# Substitutions in a minibinder against a Desulfosarcina carrier protein

The target is a carrier domain-containing protein from Desulfosarcina.

Target sequence: MREEEIDRIVLEMLGQVAPEAPLGGIVANLPFRDQFEFDSVDFLSFILKLESQTGLKISEMDYPRLASLAGCRSYLNRA

Starting binder: SLEATIAKIEGYYELPVSLFEQYAQKLEEEGYSEEEIARMGERMWNLLMDGFQKKAERAIRRYLEEAAQ

Predicted complex (target, then binder):
Amino acid sequence: MREEEIDRIVLEMLGQVAPEAPLGGIVANLPFRDQFEFDSVDFLSFILKLESQTGLKISEMDYPRLASLAGCRSYLNRA
Amino acid sequence: SLEATIAKIEGYYELPVSLFEQYAQKLEEEGYSEEEIARMGERMWNLLMDGFQKKAERAIRRYLEEAAQ
């Protein structure tokens, strides 16, 4: 996938699970939970939405990689 | 209002249940044994309940702040 498409998908899913998140100011290499209110319910919801949107099956072993925008880029770029 | 806050908390509780069901089904499809699913599910449920608690506390705090105005 192209990085622009990855960013669009990730930001769209974040906006759905965390409507108050400051999507325009996300620091790519910091965990989402360190930047805005993003609890475990939001995170699992985000993961499941990513799977639905991309058609990928994301292993629980990879969940920690998806905790930041940079990690999402790395993970989804390999798909 | 108190009624709006209670309704919000009730909605928050329904989300963890739905997510847990999806997670457990995902593990079944991935071929985990019943024992593994039970162990992993308990851990995930505890994490989801922590997230629910944070959402409820925020809603209650917001209500109390507005009521004190």

All structures and substitution effects here are computed predictions, not measurements.

## 1. What does p.Glu30Tyr/p.Leu48Ile do?

The design ranks far below its parent, the starting binder. In helix 1, Tyr30 gains a hydrogen bond to target Glu51 and touches target Lys57. In helix 2, Ile48 keeps leucine's contact with target Leu44 but loses target Val41. Binder Leu15, Tyr23 and Lys26 also lose contacts, which may outweigh the gains.

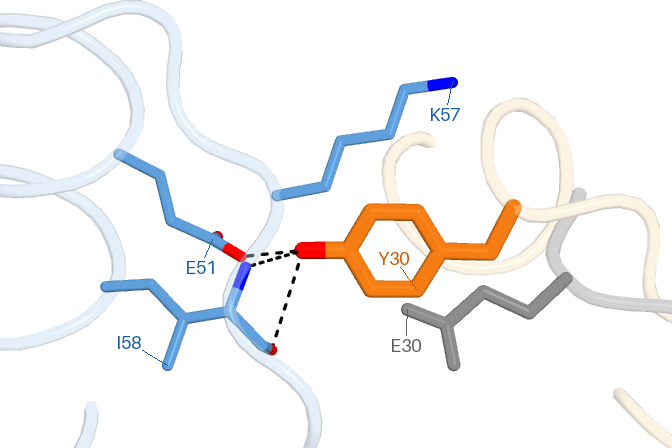
The p.Glu30Tyr site, with the old side chain gray, the new one orange, and target Glu51, Lys57 and Ile58 blue. In every panel, a dashed line is a polar contact in that particular model; the text follows the consensus of the predictions, so the two can differ.

## 2. How does p.Met40His fare?

It ranks about level with the parent. Methionine and histidine both merely graze target Glu60 from helix 2, so little seems at stake.

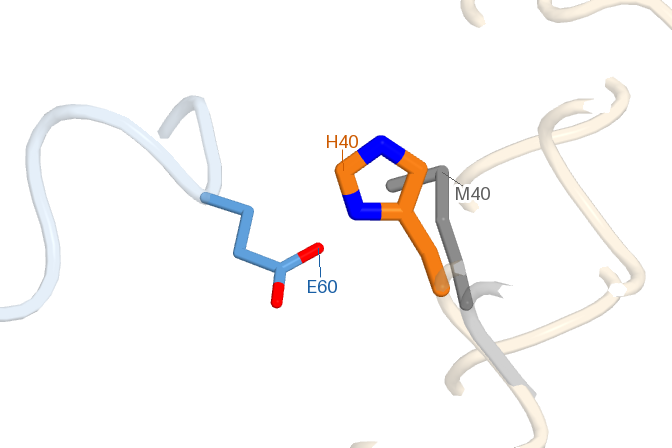
Substitution p.Met40His beside target Glu60.

## 3. What follows from p.Arg43Lys/p.Gly51Ala?

The modelled interface deteriorates. In helix 2, the shorter Lys43 loses arginine's salt bridge to target Glu60, suggesting that charge alone is insufficient. Ala51 trades glycine's backbone hydrogen bond to target Ser40 for packing against target Asp39 and Val41.

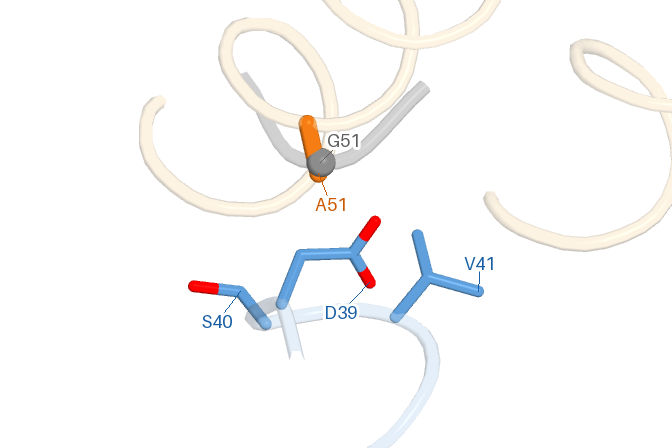
Substitution p.Gly51Ala with target Asp39, Ser40 and Val41.

## 4. Where does p.Tyr23Leu/p.Lys55Gln rank?

It ranks far lower, and the model cannot place the binder reliably. In the parent, Tyr23 rests against target Leu44 and hydrogen-bonds to target Glu60, while Lys55 forms salt bridges with target Asp39 and Asp42. Leucine lacks the hydroxyl and glutamine the charge; either loss could matter.

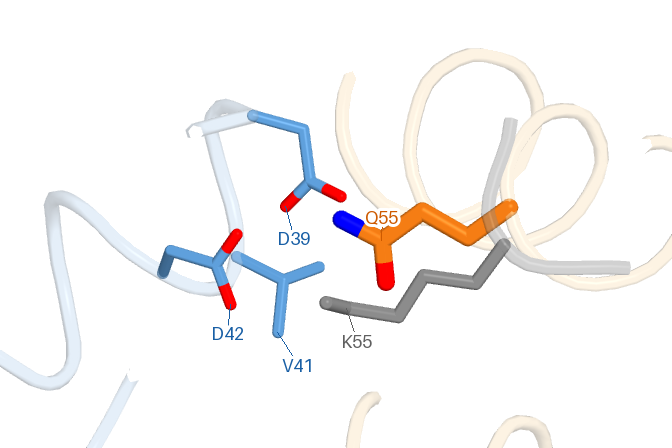
Substitution p.Lys55Gln overlaid on the parent's pose, with target Asp39, Val41 and Asp42.

## 5. What happens with p.Leu19Tyr/p.Lys55Pro?

Predicted binding is far worse, with no dependable pose. Tyrosine may be too bulky where Leu19 meets target Val41, Leu44 and Ser45. Proline removes Lys55's charge and may distort helix 2.

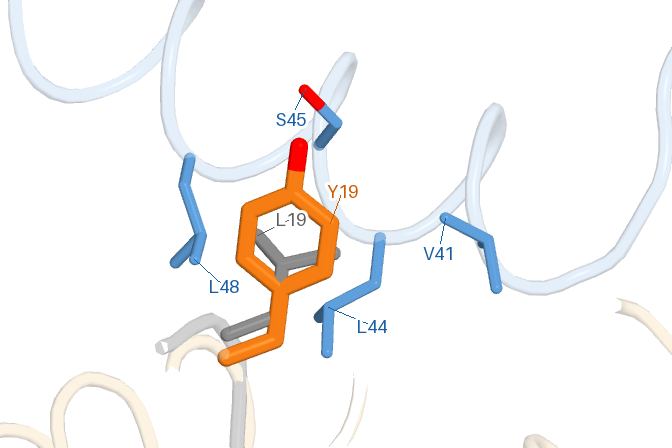
Substitution p.Leu19Tyr overlaid on the parent's pose, with target Val41, Leu44, Ser45 and Leu48.

## 6. How does p.Glu42Asp/p.Met44Gln fare?

It ranks higher and becomes the parent. In helix 2, position 42 has no lasting target contact before or after, and Gln44 lies against target Leu44 as methionine does. Binder Leu47 and Gly51 lose their backbone hydrogen bonds to target Ser40. These contacts do not explain the gain.

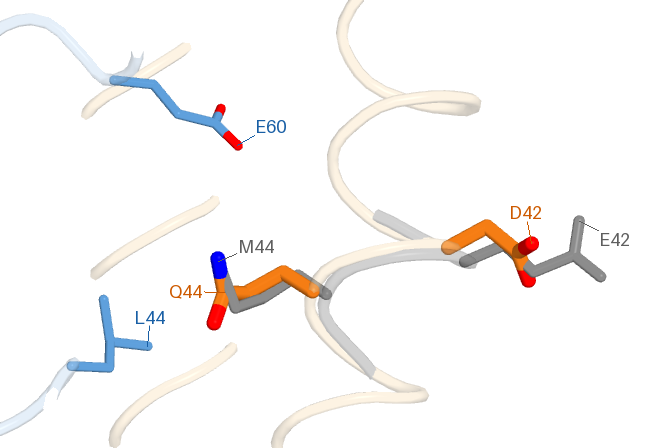
Substitutions p.Glu42Asp/p.Met44Gln with target Leu44 and Glu60.

## 7. What does p.Gly51Ala/p.Lys55Phe do?

By the model, this design is far less likely to bind, and its placement is uncertain. Phenylalanine cannot replace lysine's salt bridges to target Asp39 and Asp42, and alanine adds bulk where Gly51 skims the same patch.

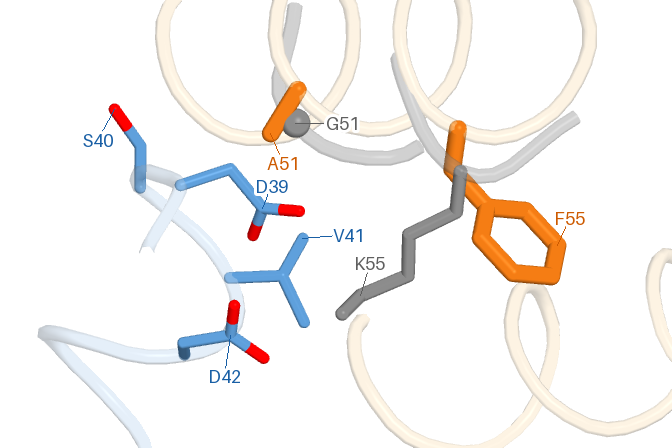
Substitutions p.Gly51Ala/p.Lys55Phe overlaid on the parent's pose, with target Asp39, Ser40, Val41 and Asp42.

## 8. Where does p.Ala7Glu/p.Leu15Thr rank?

It roughly ties with the parent, which stays. In helix 1, position 7 makes no steady target contact either way. The smaller Thr15 only brushes target Val41, so leucine's fuller contact there appears dispensable.

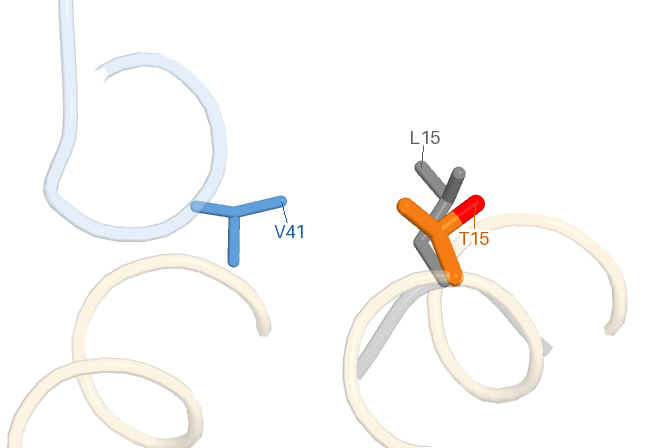
Substitution p.Leu15Thr beside target Val41.

## 9. What follows from p.Leu15His/p.Lys55Leu?

The modelled interface deteriorates sharply, leaving no reliable pose. Histidine puts a polar ring where Leu15 meets target Val41, and Leu55 offers no charge to target Asp39 and Asp42. Since position 15 tolerates threonine, losing lysine is the likelier cause, though it is not isolated.

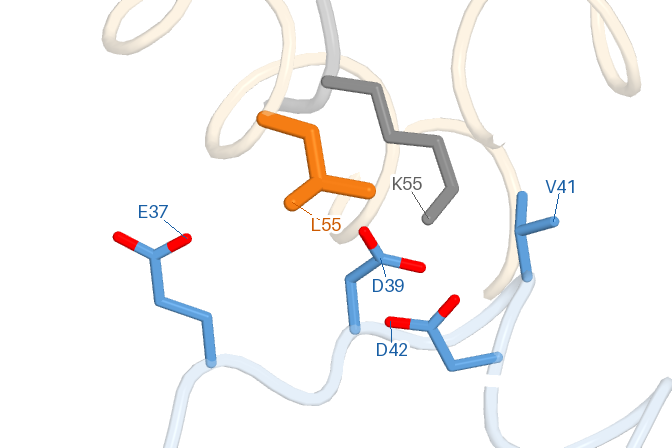
Substitution p.Lys55Leu overlaid on the parent's pose, with target Glu37, Asp39, Val41 and Asp42.

## 10. What happens with p.Leu48Gln?

The design ranks far lower, and the model finds no convincing arrangement. The parent's Leu48 covers target Val41 and Leu44. This substitution alone causes the drop, probably because a polar amide is costly to bury against those hydrophobic side chains.

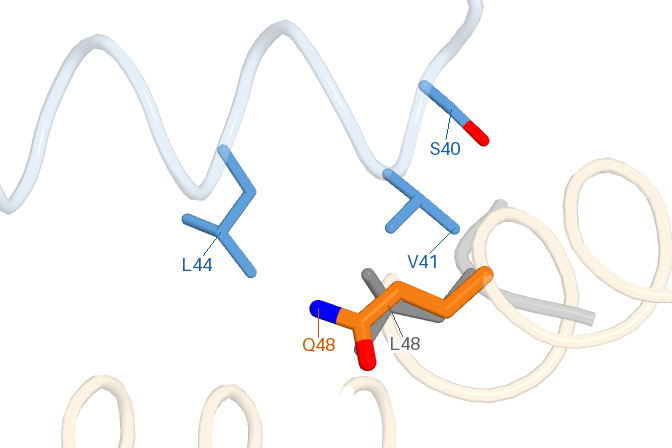
Substitution p.Leu48Gln with target Ser40, Val41 and Leu44.

## 11. How does p.Leu47Ile/p.Lys54Met fare?

It is predicted to bind worse. Binder Ile47 and Gly51 form backbone hydrogen bonds to target Ser40, which the parent only grazes there. Met54, like lysine, brushes target Asp39. Losing a positive charge near that acid may hurt, but the contacts give no clear cause.

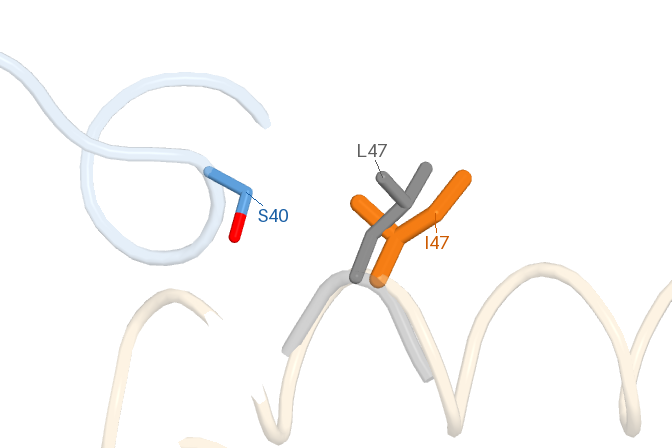
Substitution p.Leu47Ile beside target Ser40.

## 12. What does p.Leu47Pro/p.Arg62Tyr do?

Binding becomes far less likely by the model, and the pose is unresolved. Proline lacks a backbone amide hydrogen and may disrupt helix 2 beside target Ser40. Tyrosine cannot keep Arg62's salt bridge to target Glu20.

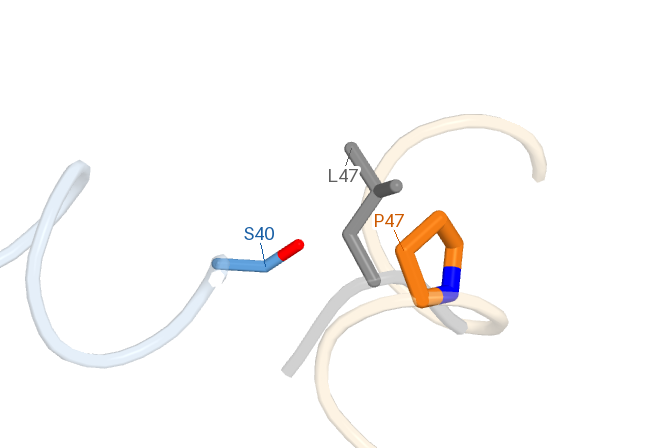
Substitution p.Leu47Pro beside target Ser40.

## 13. What follows from p.Phe20Tyr/p.Ala24Val?

The modelled interface improves, and both substitutions carry forward. Neither helix 1 position steadily contacts the target, before or after. Binder Lys54 gains packing against target Asp39, while binder Met40 loses it against target Glu60. The larger side chains might adjust how the helices sit, but the cause is unclear.

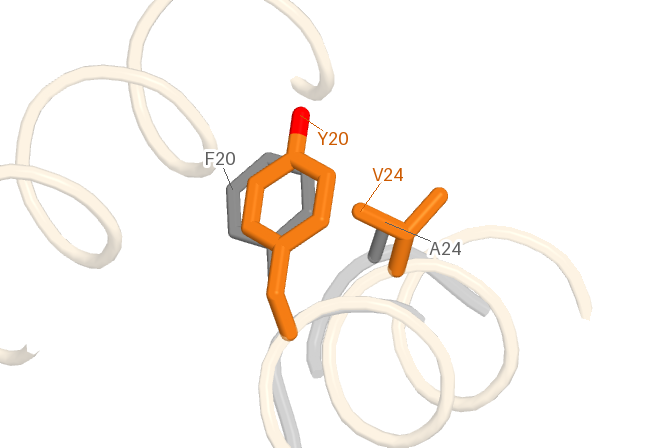
Substitutions p.Phe20Tyr/p.Ala24Val, with no target residue near enough to draw.

## 14. Where does p.Pro16Ala rank?

It ranks far higher and becomes the parent. Pro16 grazes target Val41, whereas Ala16 has no lasting contact, and binder Lys54 loses its packing against target Asp39. With no contact gained, a plausible explanation is that alanine, which favors helices, steadies helix 1.

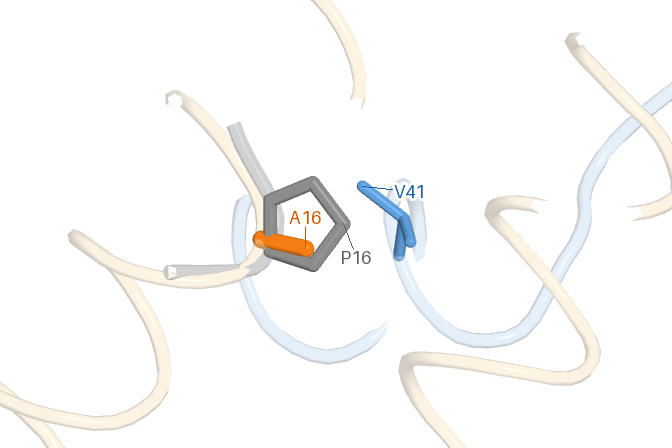
Substitution p.Pro16Ala beside target Val41.

## 15. What happens with p.Gly51Ala alone?

Predicted binding is worse. Alanine presses against target Asp39, Ser40 and Val41, which glycine only skims. Helix 1 gains contacts, but binder Lys55 loses its packing against target Asp39. Even a methyl group may crowd this close approach.

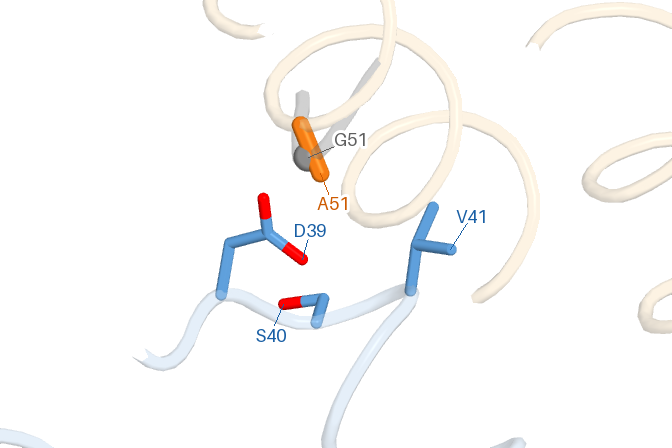
Substitution p.Gly51Ala with target Asp39, Ser40 and Val41.

## 16. How does p.Leu47Ile/p.Arg62Ile fare?

The ranking hardly moves, so the parent stays. Binder Ile47 and Gly51 gain backbone hydrogen bonds to target Ser40, while Ile62 loses arginine's salt bridge to target Glu20. The effects may be small or may cancel.

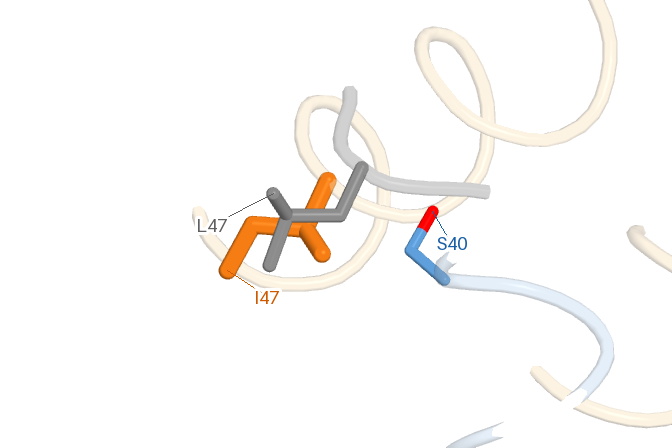
Substitution p.Leu47Ile beside target Ser40.

## 17. What does p.Phe52Leu/p.Arg62His do?

Predicted binding is essentially unchanged, and neither substitution is kept. In helix 2, Leu52 brushes target Val41 as phenylalanine does. His62 gives up the salt bridge to target Glu20, again suggesting that this pairing is optional.

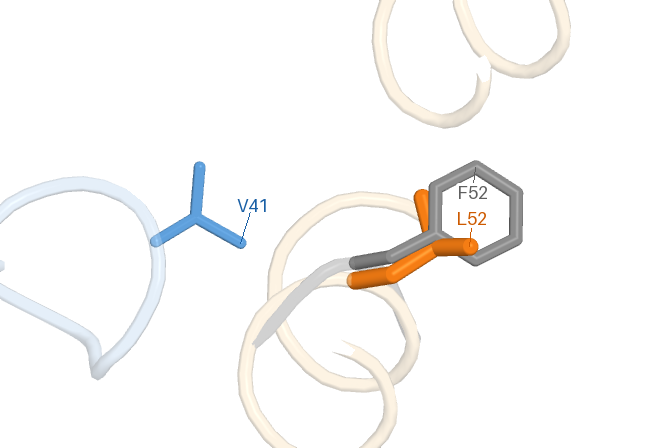
Substitution p.Phe52Leu beside target Val41.

## What this target wants from a binder

Design 14 is the best overall and ranks far above the start. It carries p.Pro16Ala/p.Phe20Tyr/p.Ala24Val/p.Glu42Asp/p.Met44Gln.

Final binder: SLEATIAKIEGYYELAVSLYEQYVQKLEEEGYSEEEIARMGDRQWNLLMDGFQKKAERAIRRYLEEAAQ

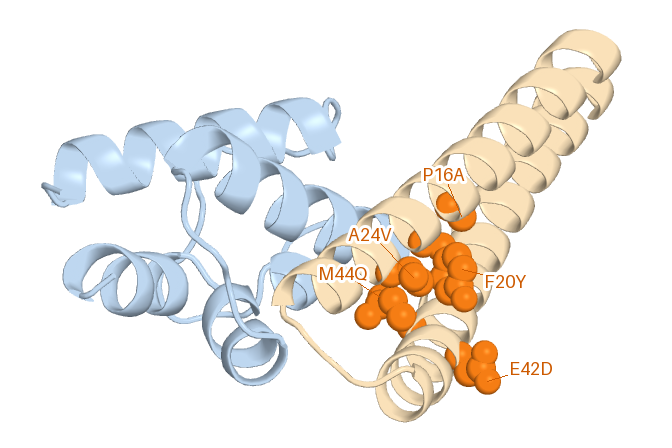
The final complex, with the target pale blue, the binder pale orange and the substituted side chains as orange spheres.

The predictions favor hydrophobic cover for target Val41 and Leu44, supplied by binder Leu48 together with Leu19 and Tyr23. Leu48 has the clearest support, since glutamine there is enough to undo the modelled interface.

Around that patch, they favor positive or hydrogen-bonding partners for the target's acids: binder Lys55 for target Asp39 and Asp42, binder Arg43 and Tyr23 for target Glu60, and binder Lys26 for target Glu51. Every design replacing Lys55 ranks far lower, although each carries another substitution. Lys26 is untested.

The predictions also favor tiny glycine at binder position 51 and alanine over proline at 16. They argue against proline in helix 2, a polar residue at binder position 48 and an uncharged one at 55. None of the retained substitutions makes a new target contact itself, so the favored approach is to preserve the central contacts and refine the helices that present them.